Target, a bacterial mRNA interferase: MSSSAAREIRRGDIYWLDSDETGGAIPGIPHPHVVVQDDVFNRSRIASVVVCALSSNLKRIKEPGNVLLEVGEGGLEKPSIVLVSQISAVDKARLGPYIGALSAERVEQILSGLRFQQASFFKR

Starting nanobody (both chains are numbered sequentially): EVQLVESGGGVVQPGRSLRLSCAASGFTISDYFMHWVRQAPGKGLEWIGNIGRGGYTNYNPSLKSLVTISRDDSTNTLYLQMNSLRAEDTAIYYCARFGGIYTTDLLKALDSWGKGTLVTVSS

Backbone model:
């Protein structure tokens, strides 16, 4: 198996992602995103990957389902909040620099947050 | 040590095309967002566009039809193709790397810049 190709995208990986705001003269600032798509799909020929945005605004922890990541986790230089409400599908080609990877336990907490946010909607 | 060196600038006639190069060392350009930015005499910095890890490009809408960004990973070199050059395209052209810094200003987040290459469009 050759290892000279680009890094394989895996669930729990954190990447910088370019902004979708391309209508202005200067693009928006890239932000970290964590891959939440199952590796069966990540290894497939599917061109897209599902990610959640990260925010350095720690007040966002108060929003239901969000997960606080500590300094150094996944290679992050600042405490960050995984925003479960900002889940999106993006082209794999848009991923920027690799930051690091979260543990399986943290990935499961994020997935639980996603399930909680959707379940909370239906219980109203 | 991260270094970026632009080349290919010079004096060109209006209507001509020009390809600028940016040789990178100390890092692999395909692992980063790489940007082209220019500064016309007496003006501020103007973002031209970028290219990402998988080759995805974004452009300043006002320049999109005039420029193409590409790279050659085997030589670690970034390119800017400019077509139908006009006098207002006279500027110093810089390549720059996004450094992964939390900031509200993209240009301040570009942590490594080349020294620039001057393009003068004159008849």
């Amino acid at each position: 198996m050759s290892s000279s190709a680009a890094r394989e995208i895996r669930r729990g990986d954190i990447y910088w992602l370019d902004s979708d705001e391309t209508g202005g003269a200067i693009p928006g600032i890239p932000h970290p995103h964590v891959v939440v798509q199952d590796d069966v799909f990540n290894r497939s020929r599917i061109a897209s990957v599902v990610v959640c945005a990260l925010s350095s605004n720690l007040k966002r922890i108060k929003e239901p389902g969000n997960v606080l990541l500590e300094v150094g986790e996944g290679g992050l230089e600042k405490p960050s909040i995984v925003l479960v409400s900002q889940i999106s599908a993006v082209d794999k080609a848009r991923l920027g620099p690799y930051i690091g990877a979260l543990s399986a336990e943290r990935v499961e907490q994020i997935l639980s947050g996603l399930r909680f946010q959707q379940a909370s909607f239906f219980k109203r | 040590e991260v270094q970026l060196v632009e080349s290919g600038g010079g004096v060109v006639q209006p209507g001509r095309s020009l390809r600028l190069s940016c040789a990178a060392s100390g890092f692999t350009i395909s692992d980063y967002f790489m940007h082209w930015v220019r500064q016309a005499p007496g003006k501020g910095l103007e973002w031209i566009g970028n290219i990402g890890r998988g080759g995805y490009t974004n452009y300043n809408p006002s320049l999109k039809s005039l420029v193409t960004i590409s790279r050659d990973d085997s030589t670690n070199t970034l390119y800017l193709q400019m077509n139908s050059l006009r006098a207002e395209d006279t500027a110093i052209y810089y390549c720059a790397r996004f450094g992964g810094i939390y900031t509200t200003d993209l240009l301040k987040a570009l942590d490594s810049w080349g020294k620039g290459t001057l393009v003068t469009v004159s008849s």

All structures and effects on binding described here are computed, and none has been measured.

## Design 1: Phe33Tyr/Arg53Lys/Thr103Lys

The starting nanobody is the first reference. Its CDR1 residue Phe33 sits against the target's Trp16, Leu17, Asp18, Pro30, Gly96 and Pro97. Arg53 in CDR2 hydrogen-bonds to the backbone of target Arg7 and lies along Tyr15, Leu95 and Gly96, while Thr103 in CDR3 grazes target Ile29.

The design is predicted to bind worse and is not kept. It has no reliable modelled placement. The added hydroxyl at 33 may fit poorly in a largely nonpolar site, but the three replacements cannot be separated.

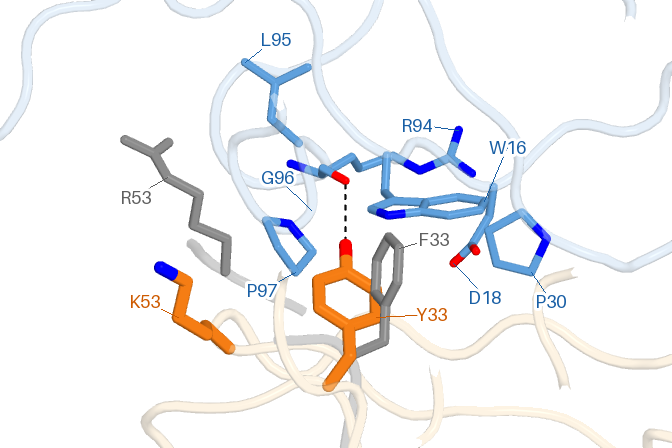
Phe33Tyr/Arg53Lys, with old side chains in gray, new ones in orange and target residues, including Trp16, Asp18 and Pro97, in blue. Each close-up shows one of several predicted models, with close polar atoms joined by dashes; the text follows the consensus of the predictions, so the two can differ.

## Design 2: Tyr102Trp

Tyr102 in CDR3 contacts the target's Trp16, Pro32 and Lys78 and hydrogen-bonds to Ser80.

Predicted binding is essentially unchanged, so the reference stays. The larger indole reaches target Leu54, Ser55 and Ser56 but gives up the Ser80 bond, and the two effects may cancel.

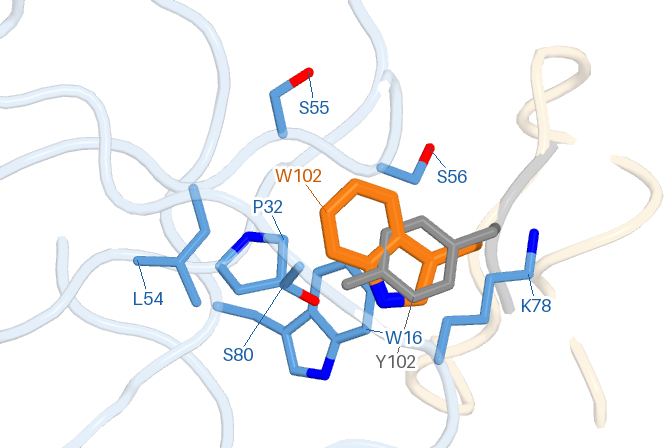
Tyr102Trp with target Trp16, Pro32, Leu54 and Ser80.

## Design 3: Asp31Leu

Asp31 in CDR1 only skims target Gly96 and Pro97.

The design is level with the reference by the score and is not adopted. Leucine stays just as peripheral, probably burying too little surface to matter. The binder's Arg53 also loses its bond to target Arg7.

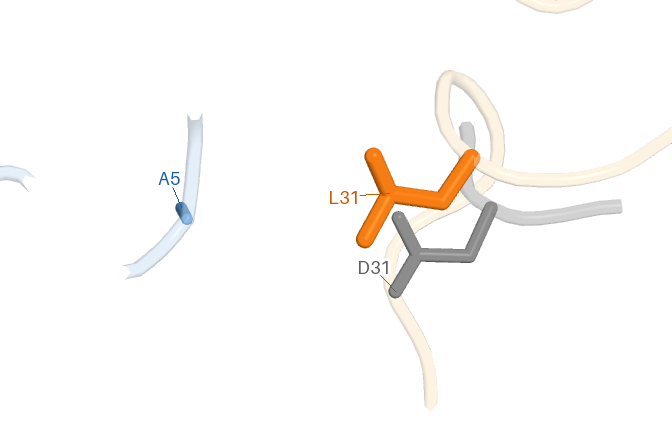
Asp31Leu with target Ala5.

## Design 4: Gly52Ile/Arg53Met/Thr103Val

Gly52 in CDR2 lies at the edge of target Ala93, Arg53 spans target Arg7, Tyr15, Leu95 and Gly96, and Thr103 brushes target Ile29.

These hydrophobic replacements are predicted to impair binding and are dropped. No dependable arrangement emerges. Isoleucine may be crowded where glycine fits, though either of the other changes could be responsible.

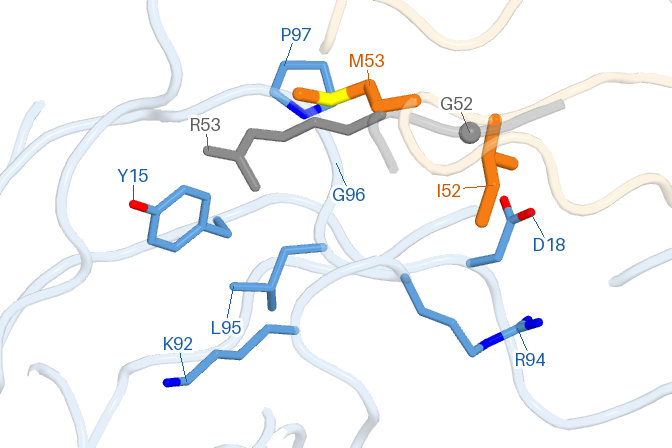
Gly52Ile/Arg53Met with target Tyr15, Arg94, Leu95 and Gly96.

## Design 5: Tyr102Trp/Thr103Gly

Tyr102 engages target Trp16, Pro32, Lys78 and Ser80, whereas its neighbor Thr103 hardly reaches target Ile29.

The modelled interface improves, and this design becomes the reference. Trp102 again extends to target Leu54, Ser55 and Ser56, and Gly103 makes no lasting contact. Since tryptophan alone is neutral, glycine makes the difference in this setting, perhaps by letting the loop adjust around the indole.

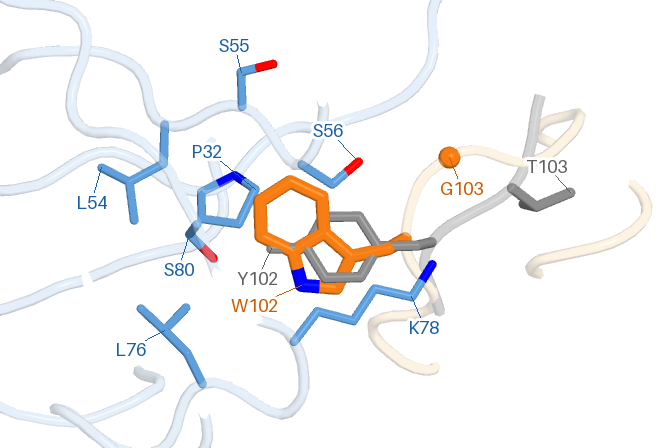
Tyr102Trp/Thr103Gly with target Pro32, Leu54, Ser56 and Lys78.

## Design 6: Gly54Trp/Trp102Ile/Leu106Ile

Gly54 in CDR2 shares a backbone hydrogen bond with target Ala93. Trp102 covers the target patch around Pro32, Leu54 and Lys78, and Leu106 in CDR3 rests on target Pro27.

The combination is predicted to destabilize the complex severely and is discarded. Its geometry is uncertain, but added bulk at 54 and the loss of the broad ring at 102 are both plausible causes.

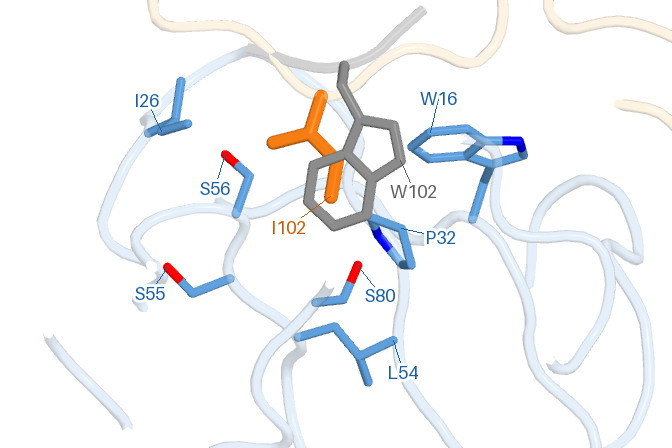
Trp102Ile with target Trp16, Pro32, Leu54 and Ser56.

## Design 7: Arg53Asn

In the current reference, Arg53 leans on target Leu95 and Gly96.

Asparagine is inferior by the score, and the reference holds. It hydrogen-bonds to the backbone of target Gly96 and trades contact with Leu95 for Pro97. The new bond may not repay the loss of arginine's longer reach.

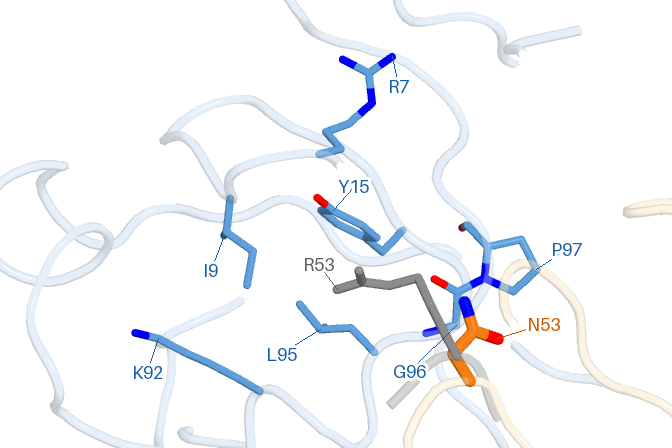
Arg53Asn with target Leu95, Gly96 and Pro97.

## Design 8: Trp102Met

Trp102 lies across target Trp16, Pro32, Leu54, Ser55, Ser56 and Lys78.

With methionine the modelled interface deteriorates, so tryptophan stays. Contact with target residues 54 to 56 disappears, suggesting that a slim, flexible chain cannot cover this patch as a flat ring does. New contacts from framework Asn60 and Pro61 to target residues 23 to 25 do not compensate.

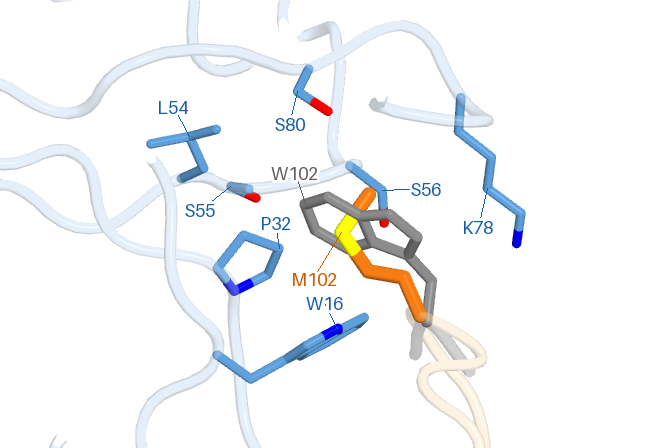
Trp102Met with target Trp16, Pro32, Leu54 and Lys78.

## Design 9: Asp105Leu

Asp105 in CDR3 makes only glancing contact with target Ile29.

The variant is predicted to bind far worse, cannot be placed reliably and is set aside. The contacts do not explain so large a loss; aspartate may help hold CDR3 in shape.

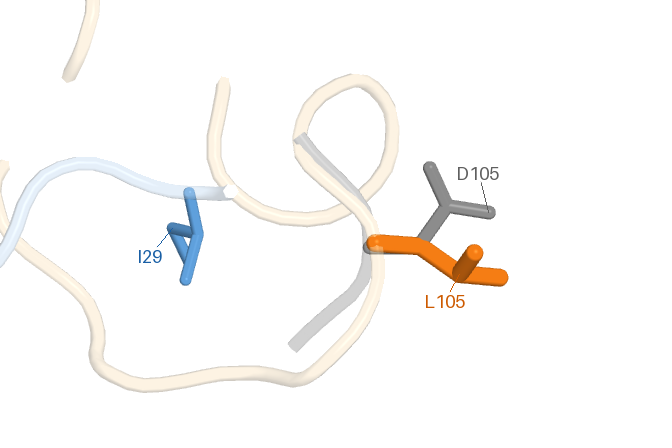
Asp105Leu with target Ile29.

## Design 10: Phe98Asn

Phe98, at the base of CDR3, presses against target Trp16 and Pro30.

This replacement is predicted to impair binding greatly and is rejected. No trustworthy structure results, but a small polar amide is probably a poor substitute for a phenyl group against these two rings.

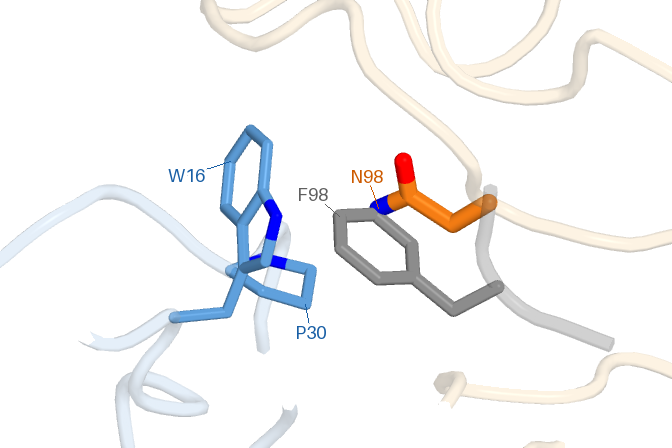
Phe98Asn with target Trp16 and Pro30.

## Design 11: Phe33Lys/Ile101Leu

Phe33 occupies the target surface around Trp16, Pro30 and Pro97, and Ile101 in CDR3 just reaches target Trp16.

By the score the pair is far inferior, leaving the reference in place. The binding geometry is unresolved. Putting a charge in place of a central aromatic ring is the likelier cause, although Leu101 may contribute.

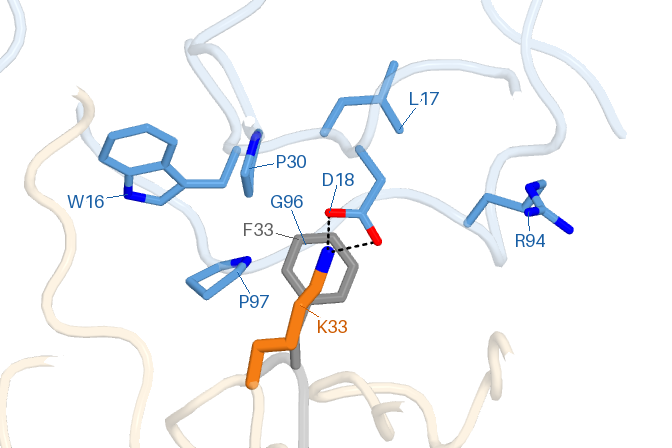
Phe33Lys with target Trp16, Asp18, Pro30 and Pro97.

## Design 12: Arg53Asn/Gly100Lys/Thr104Asp

Arg53 contacts target Leu95 and Gly96. In CDR3, Gly100 and Thr104 have only marginal contact with target Trp16 and Ile29, respectively.

Together the replacements are predicted to stabilize the complex, and all three enter the reference. Lys100 lies against target Trp16 and Pro97, Asn53 bonds to the Gly96 backbone, and Asp104 remains peripheral. The binder loses Gly54's bond to Ala93 and Trp102's contact with Trp16. Because Asn53 alone is unfavorable, the gain presumably depends on one or both CDR3 changes, perhaps through lysine's methylene chain covering the target's rings.

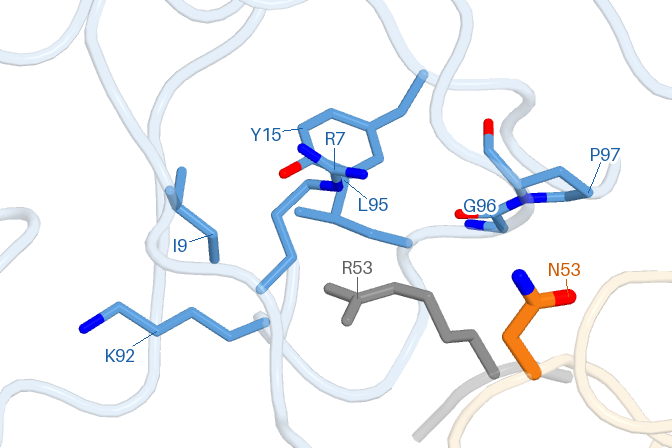
Arg53Asn with target Tyr15, Leu95, Gly96 and Pro97.

## Design 13: Trp102Glu

Trp102 now meets target Pro32, Leu54, Ser55, Ser56, Lys78 and Ser80.

The glutamate variant is predicted to bind worse and is not retained. Glu102 touches target Trp16 and Pro32 and hydrogen-bonds to Ser56, which probably cannot offset reduced coverage and the cost of stripping water from a carboxylate.

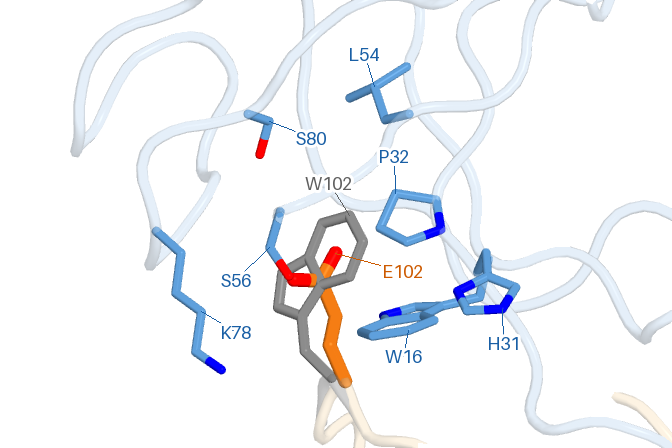
Trp102Glu with target Trp16, Pro32, Ser56 and Lys78.

## Design 14: Ser30Asp

Ser30 in CDR1 has no persistent contact with the target.

Aspartate is predicted to improve binding and joins the reference. It lightly touches target Ser2, Ser3 and Ser4. Such faint contacts explain little, though attraction to the target's amino-terminal region is possible.

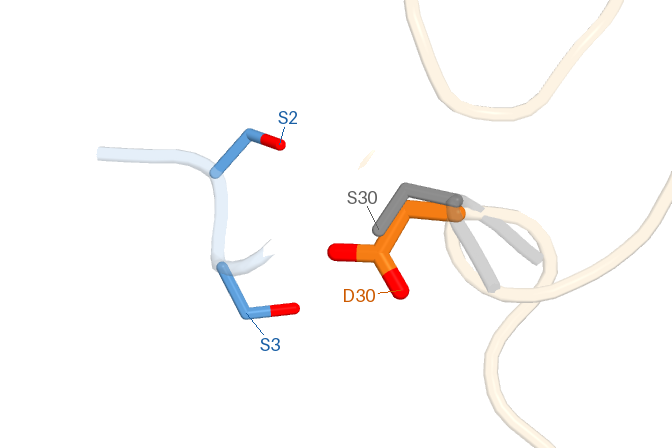
Ser30Asp with target Ser2 and Ser3.

## Design 15: Phe33Asp

Phe33 still nestles among target Trp16, Leu17, Asp18, Pro30, Gly96 and Pro97.

The modelled interface deteriorates sharply, with no credible placement, and phenylalanine stays. Aspartate removes the ring and may also repel target Asp18. This single replacement supports the idea that position 33 needs a nonpolar side chain.

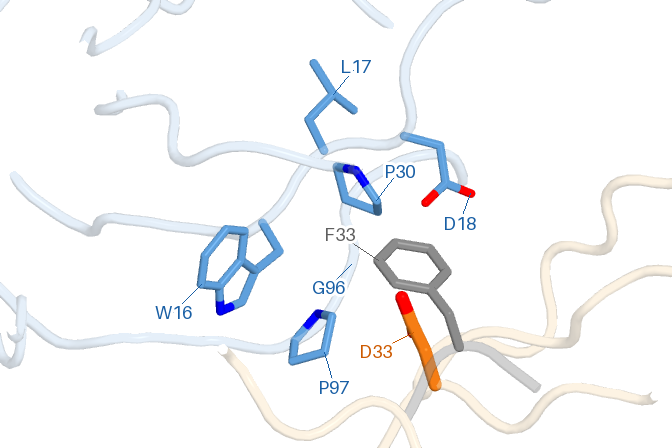
Phe33Asp with target Trp16, Asp18, Pro30 and Pro97.

## Design 16: Gly103Thr

Gly103 now grazes target Ile29, and the replacement restores the starting residue.

The design is superior by the score and becomes the reference. Thr103 only brushes target Ile29 and His31, but the binder's Trp47 gains contact with target Gly28, and Asn50 bonds to that residue's backbone. Binder Asn58 keeps touching target Asp18 without its hydrogen bond, while Phe98 and Leu106 lose target Ile29 and Ile26, respectively. Since glycine is favored in design 5, position 103 probably acts through loop shape, with a preference that depends on the surrounding sequence.

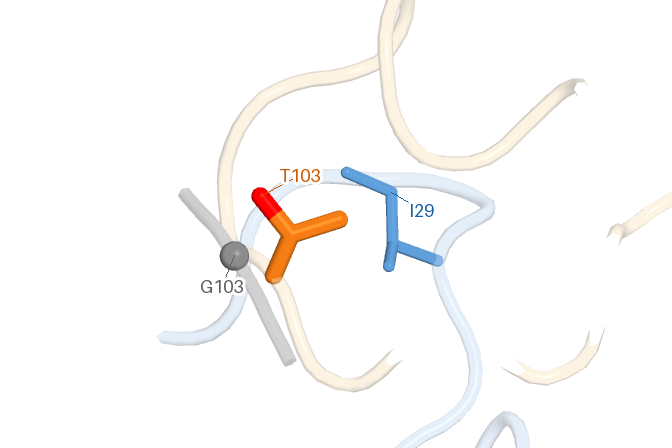
Gly103Thr with target Ile29.

## Design 17: Lys100Gly/Ile101Lys/Trp102Tyr

Lys100 covers target Trp16 and Pro97, and Ile101 skims Trp16. Trp102 contacts target Trp16, His31, Pro32, residues 54 to 56, Lys78 and Ser80, with a backbone hydrogen bond to Lys78.

The design is predicted to bind far worse and is not carried forward. The nanobody shifts, losing its contacts with target Gly28 while regaining bonds to Ala93 and Gly96. Tyr102 bonds to target Ser80 but covers less surface, and Gly100 and Lys101 scarcely touch the target. Reduced CDR3 packing is a likely cause, though no one replacement can be singled out.

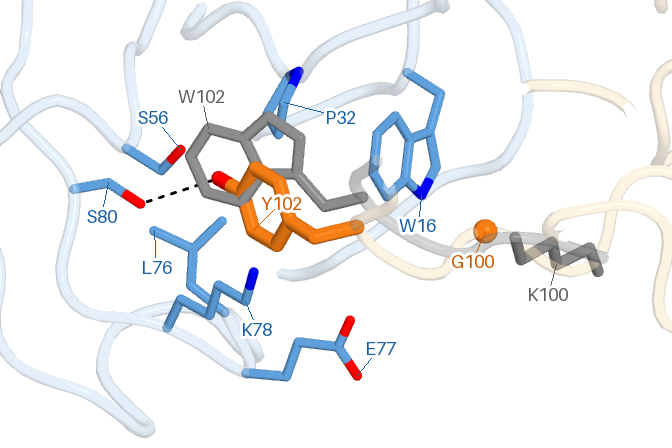
Lys100Gly/Trp102Tyr with target Trp16, Pro32, Lys78 and Ser80.

## What the target wants

Design 16 is the best of the series and is predicted to bind far better than the start, from which it differs by Ser30Asp/Arg53Asn/Gly100Lys/Tyr102Trp/Thr104Asp.

Its sequence: EVQLVESGGGVVQPGRSLRLSCAASGFTIDDYFMHWVRQAPGKGLEWIGNIGNGGYTNYNPSLKSLVTISRDDSTNTLYLQMNSLRAEDTAIYYCARFGKIWTDDLLKALDSWGKGTLVTVSS

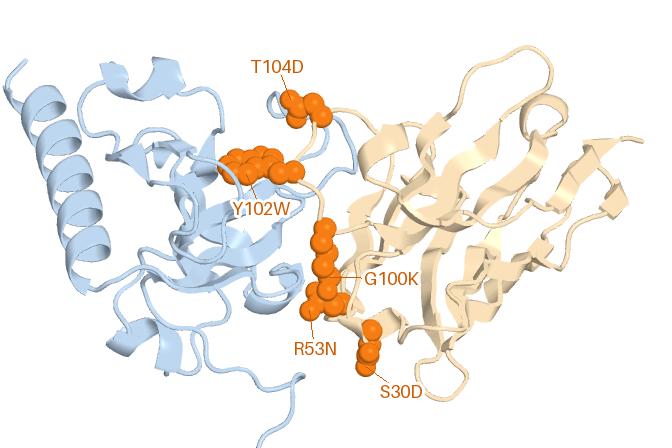
The final complex, with the target in pale blue, the binder in pale orange and side chains that differ from the start as orange spheres.

The predictions favor an aromatic core on the binder: Phe33 and Phe98 against target Trp16 and Pro30, and Trp102 across the patch around Pro32, Leu54 and Lys78. Tryptophan there outperforms methionine and glutamate, although on its own it only matches tyrosine.

Around this core, the favored design lays the long chain of Lys100 over target Trp16 and Pro97, a choice made together with Asn53 and Asp104. Short polar side chains supply hydrogen bonds, from Asn50 to target Asp18 and Gly28 and from Asp104 to target His31. Nonpolar Trp47, Leu106 and Ala109 line the target loop from Pro27 to Ile29, and Tyr56 rests on target Arg94. Asp30, Thr103 and Asp105 are preferred in this setting despite little direct contact.

The predictions argue against charge at 33, a small polar residue at 98, reduced coverage at 102 and leucine at 105. They also suggest that a new hydrogen bond does not necessarily make up for lost packing on this target.